Biochemist: How does a small helical binder grip a surface where exposed leucines and a proline lie among acidic side chains? Our target is a predicted flavoprotein from Gammaproteobacteria, possibly one domain of it.

Target: MNILFFNGSLRDDSQTDAIIRYFSSLLGNDARQAYWSLRDNPLPFMDPEVYGCEIEHHPNENVRRFVGEIQKSDVIFMACPTYHGTISGAFKNALDHLQKGIFSGKSVIVASTGGGIRSSTQTCDAIRAVVRALGANCLIEHIASGGPDFTQLDGRTELTEPGVQLRCQAAFDELRLAY

Starting 77-residue minibinder: MSIMEQLEALLELARRLKRKGSKHPKVVAAAERFAERYQKLLREGRARVTPAFVDTLERFMARAQRIEKEEEAEAAS

Backbone model:
């Protein structure tokens, strides 16, 4: 199984990264794992003049690499911060580069952080809406989280709320049934 | 020491630090919530032990123990 972790945060030491690290620990060594950070590997604004071109001909290296990582993957784990009750602009822009059909035969797991439980749930729902328009099948289990679910330990943000960890386990169990 | 015994030890330590008025109330409260809620989930058969769960437990224990030592030393001086 090849899994891509897509960290939609632009922050160093992000809560989205903490969720990703927790979920990654459930996989052990049997999965091939790739990681894309929007902070470390930013994407340009989607250019409609090049949208729909063959990906190998796209002028931006990071766009080519991002799309290539999705194409190689069986599973995409997406984690996005909540900005103003929904997905961030940077996260939506990353998805704007994608063409319908890219998720064919692939599973998507959605996670969100920030805001209260209602806002983070709305963010998960917003991710689902975008990726369904791109033809994705999302897992039923999603991981909505907020600030109190994380604790700074030894200079690093960690997912520490057992209820949210249990949701990560439920998403992992759903994934194992498919793979 | 079993995971349940470690969780009980962390819970006792966190509650002790809270009663003493620790200068680190946020992390002490987080340790207490973690220990209490994870014990409940394990007793109910709703969670399992994972490497990340164990890592979180160990890091909370180490942090709480450092807080206790530092604050005992301050009280003794």

Structural biologist: It has to cover greasy patches while accommodating the charges beside them. Every structure and binding effect we discuss is computed, not measured.

Biochemist: Take the binder swap R to M at position 48.

Structural biologist: That is predicted to impair binding severely. In a binder loop, R48 forms a salt bridge with target D173. Neutral methionine cannot, which may be why no reliable complex emerges.

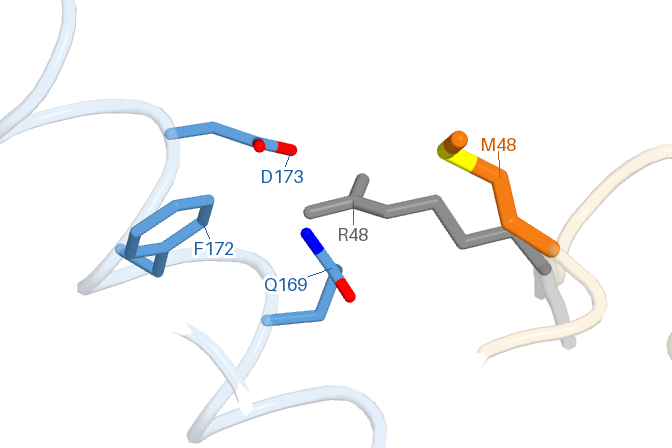
R to M at position 48 beside target Q169, F172 and D173, with the old side chain gray, the new orange and target residues blue. Throughout, dashed lines are the polar contacts of just the one model drawn; the text counts only contacts that most of the models share.

Biochemist: And R to D at position 59?

Structural biologist: Predicted binding falls sharply, leaving the binder's placement uncertain. From helix 3, R59 lies against target L153 and pairs with D154 and E158. Aspartate would probably repel both acids.

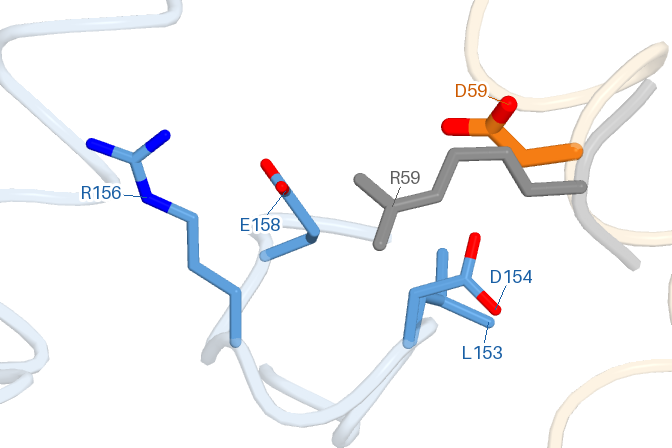
R to D at position 59, with target L153, D154, R156 and E158.

Biochemist: What about F to L at position 60?

Structural biologist: It is predicted to improve binding greatly, giving the best design so far. Phenylalanine on helix 3 contacts target T151, L153 and T160; leucine keeps the latter two. A smaller, flexible hydrophobe may fit there more comfortably.

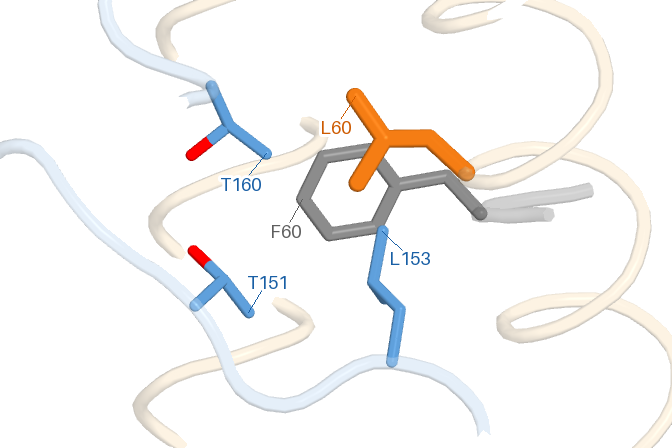
F to L at position 60, with target T151, L153 and T160.

Biochemist: Keeping L60, suppose we add F to I at position 34, Y to K at 38 and T to E at 50.

Structural biologist: This mutant is expected to bind far worse and has no dependable bound structure. Beforehand, binder F34 and Y38 on helix 2 cover target P162, Y38 hydrogen-bonds to target Q165, and loop residue T50 grazes target Q169. Losing rings around the proline could matter, but no swap is isolated.

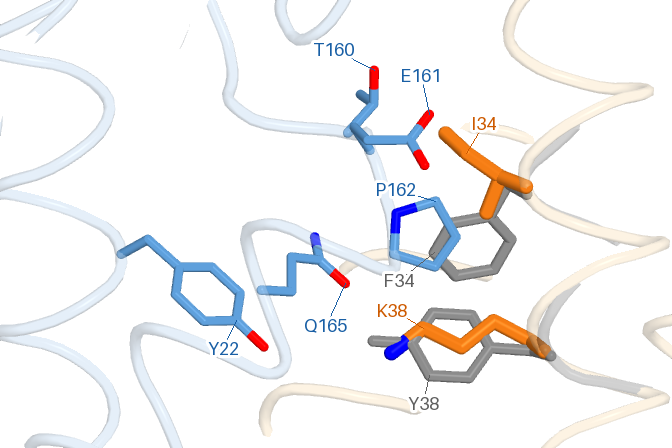
Y to K at position 38 and F to I at 34, overlaid on the earlier pose near target P162 and Q165.

Biochemist: T to F at position 56, with R to Q at 59?

Structural biologist: Together they strongly impair predicted binding. Binder T56 rests on target T160 and hydrogen-bonds to Q165, while binder R59 pairs with target E158. Phenylalanine lacks the hydroxyl and glutamine the charge, though their new contacts cannot be assigned.

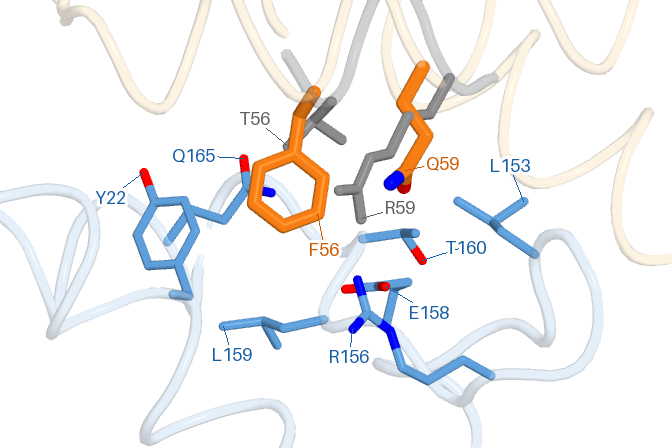
T to F at position 56 and R to Q at 59, with target E158, T160 and Q165.

Biochemist: How about R to N at position 59, L to M at 60 and R to N at 66?

Structural biologist: Modelled binding is much weaker, with no trustworthy docking arrangement. The arginines bridge to target E158 and D154, which short, neutral asparagines cannot do. Replacing the leucine against target L153 and T160 may also contribute.

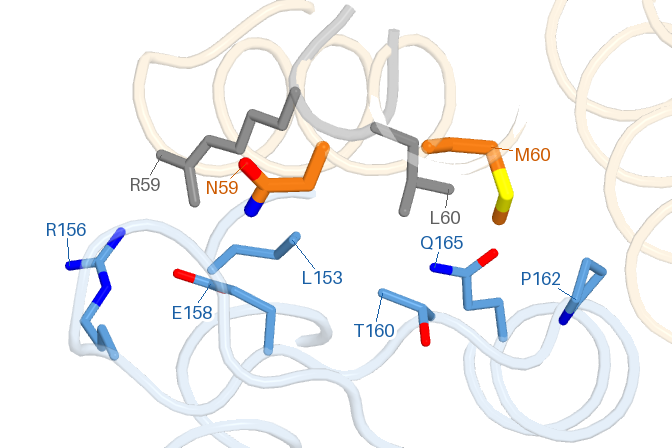
R to N at position 59 and L to M at 60, with target L153, E158 and T160.

Biochemist: R to E at position 37, D to E at 55 and R to S at 63?

Structural biologist: These are predicted to improve binding, and all join the best design so far. Binder position 37 stays against target P162, E55 now brushes target S25, and S63 touches target L153 more lightly than arginine does. Elsewhere, binder V27 gains packing against target L153, and binder A52 against target S25 and L26. That suggests better seating, without crediting any single swap.

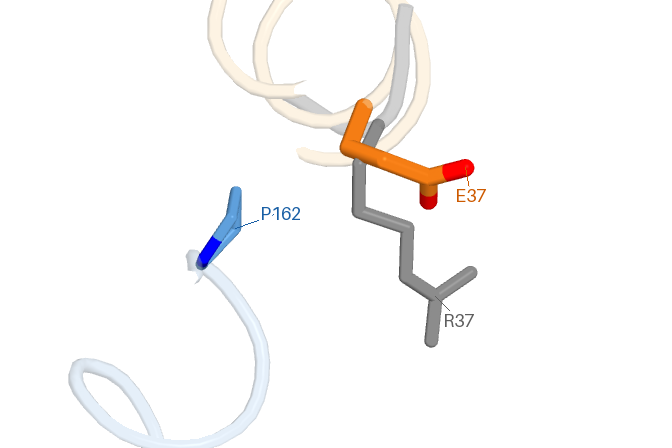
R to E at position 37, with target P162.

Biochemist: From there, L to Q at position 41 and S to F at 63?

Structural biologist: Predicted binding is essentially unchanged, so neither stays. Glutamine keeps leucine's contact with target L166, phenylalanine covers target L153 and D154, and binder Y38 adds packing against target Q165 and L166. More contact brings no evident benefit here.

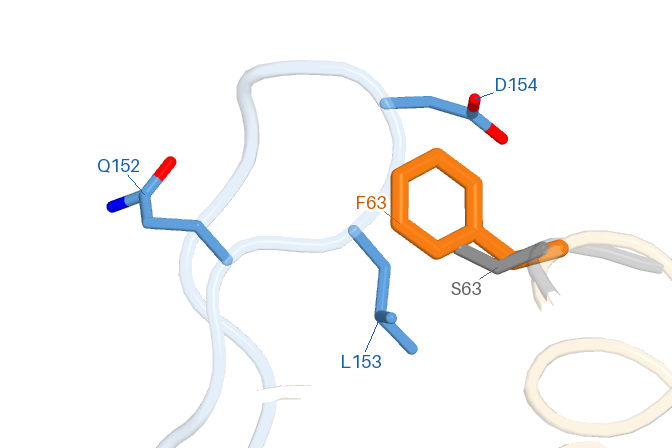
S to F at position 63, with target Q152, L153 and D154.

Biochemist: Consider F to L at position 34, R to Y at 59 and S to F at 63.

Structural biologist: The prediction is a large impairment. L34 keeps phenylalanine's glancing contacts, and F63 again covers target L153 and D154. Y59 preserves arginine's packing and hydrogen bond to the target L153 backbone, but loses the E158 salt bridge, a plausible cause. Binder L41 and T56 also lose packing, and Y38 shifts its hydrogen bond from target Q165 to Q169.

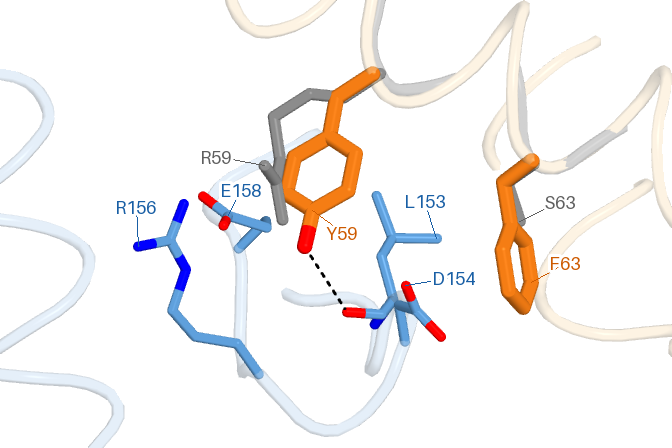
R to Y at position 59 and S to F at 63, with target L153, D154 and E158.

Biochemist: K to N at position 26, Y to R at 38 and R to E at 48?

Structural biologist: Binding is predicted to suffer badly, and no convincing complex forms. Binder K26 only skims target T151, so likelier causes are removing tyrosine from target P162 and Q165, and replacing target D173's positive partner with an acid.

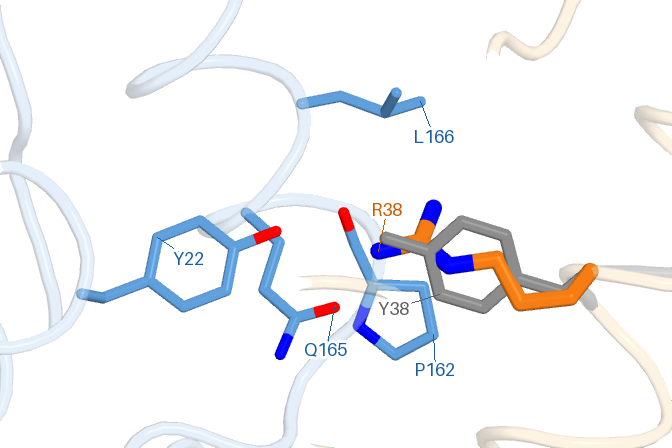
Y to R at position 38, overlaid on the earlier pose near target P162, Q165 and L166.

Biochemist: What does R to S at position 48 do alone?

Structural biologist: It impairs predicted binding. Arginine lies along target Q169 and pairs with D173, whereas serine makes no lasting contact. Binder A52 also loses its packing against target S25. Reach and positive charge both seem useful in this loop.

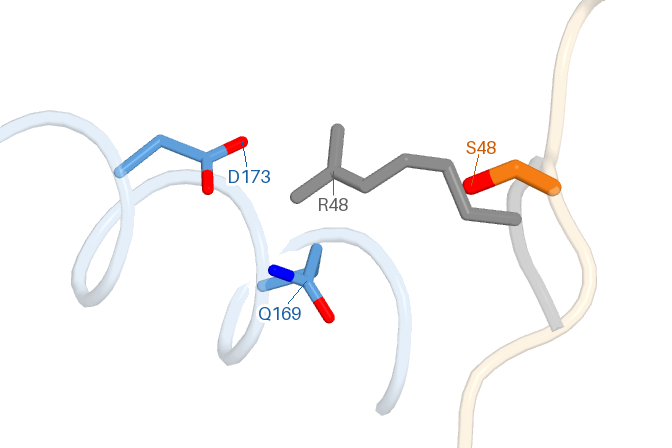
R to S at position 48, with target Q169 and D173.

Biochemist: A to S at position 30, R to D at 48 and R to M at 66?

Structural biologist: Expected binding weakens. Serine retains alanine's packing against target T151 and adds a hydrogen bond, but the salt bridges to target D173 and D154 disappear, and binder A52 leaves target S25 and L26. Those losses apparently outweigh any gain.

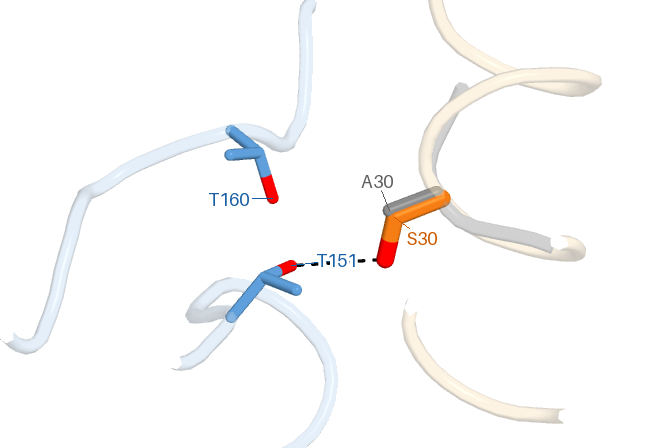
A to S at position 30, with target T151 and T160.

Biochemist: F to H at position 34, with A to I at 52?

Structural biologist: The pair is predicted to impair binding. Histidine trades light contacts for a hydrogen bond to the target T160 backbone. Alanine nestles against target Y22, S25 and L26, while isoleucine misses L26, and binder V27 and T56 lose contacts too. The extra bulk may prop helix 3 away, although histidine could share the blame.

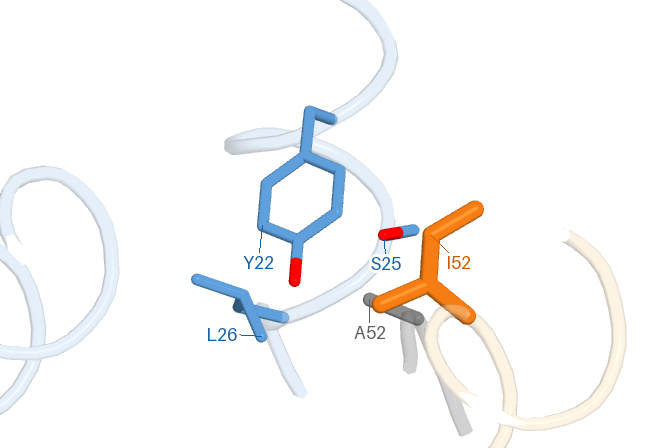
A to I at position 52, with target Y22, S25 and L26.

Biochemist: K to F at position 26 and F to Y at 53?

Structural biologist: Computed binding drops steeply, and the binder cannot be placed reliably. The original residues merely graze target T151 and Y22, respectively, so their contacts don't explain it.

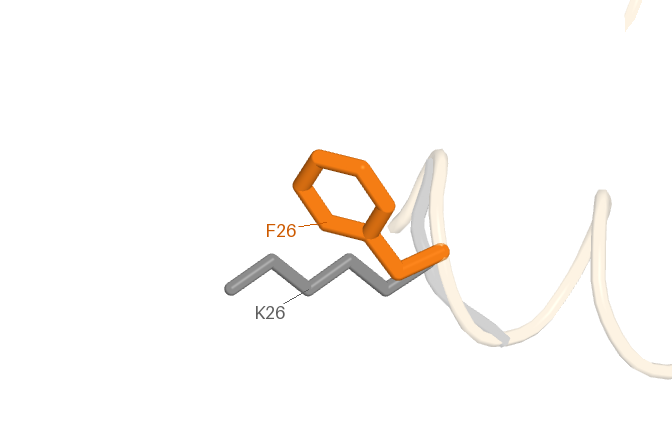
K to F at position 26, overlaid on the earlier pose, with no target residue near enough to draw.

Biochemist: F to L at position 34 and F to L at 53?

Structural biologist: This mutant is predicted to improve binding, and both swaps are kept. Like the rings they replace, L34 skims target T160, P162 and Q165, and L53 skims target Y22. Binder E55 gains a hydrogen bond to target S25, while binder T56 loses its contacts with target T160 and Q165. That exchange offers no clear explanation.

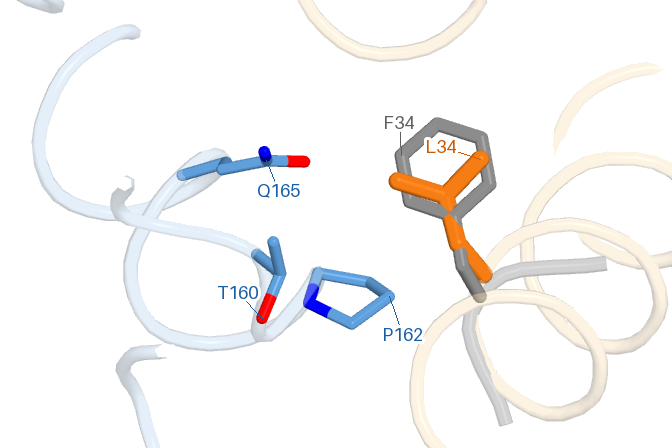
F to L at position 34, with target T160, P162 and Q165.

Biochemist: And L to M at position 53?

Structural biologist: Modelled binding holds about level, so leucine remains. Either side chain just brushes target Y22. Binder T56 regains its contacts and L34 settles against target P162, but binder R59 loses its hydrogen bond to the target L153 backbone, perhaps offsetting them.

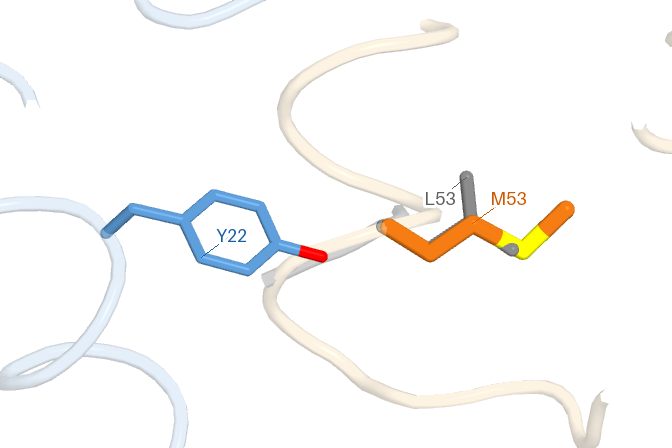
L to M at position 53, with target Y22.

Biochemist: Which design ranks highest overall?

Structural biologist: The one carrying L34, E37, L53, E55, L60 and S63, which is predicted to bind far better than the start, with a confidently modelled interface.

Its sequence: MSIMEQLEALLELARRLKRKGSKHPKVVAAAERLAEEYQKLLREGRARVTPALVETLERLMASAQRIEKEEEAEAAS

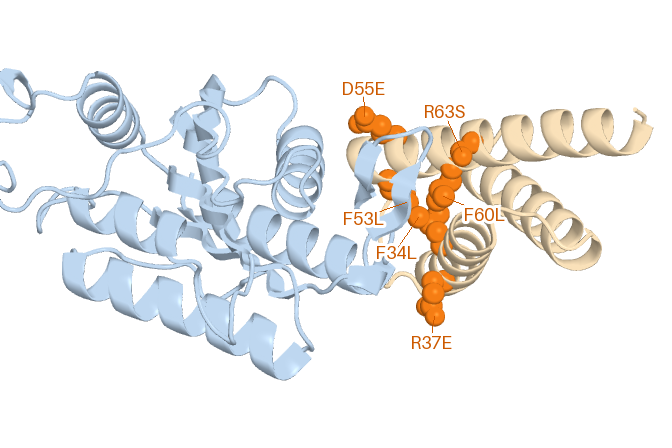
The whole final complex, with the target pale blue, the binder pale orange and side chains differing from the start as orange spheres.

Biochemist: So what does this target want from a binder?

Structural biologist: The predictions favor arginines at binder positions 48, 59 and 66, facing target D173, E158 and D154, though the evidence for 66 comes only from combined swaps. They favor leucine over phenylalanine at 60, against target L153 and T160. The preferred design also sets Y38 against target P162 and Q165, L41 against target L166, and small alanines at 30 and 52 against target T151 and the Y22 helix. Leucines at 34 and 53 are favored as a pair, and E37, E55 and S63 as a group.

They argue against neutralizing or reversing those arginine charges and, more tentatively, against putting a positive residue at 38 or enlarging 52 or 56. Extra packing or a new hydrogen bond does not make up for a lost salt bridge in these models.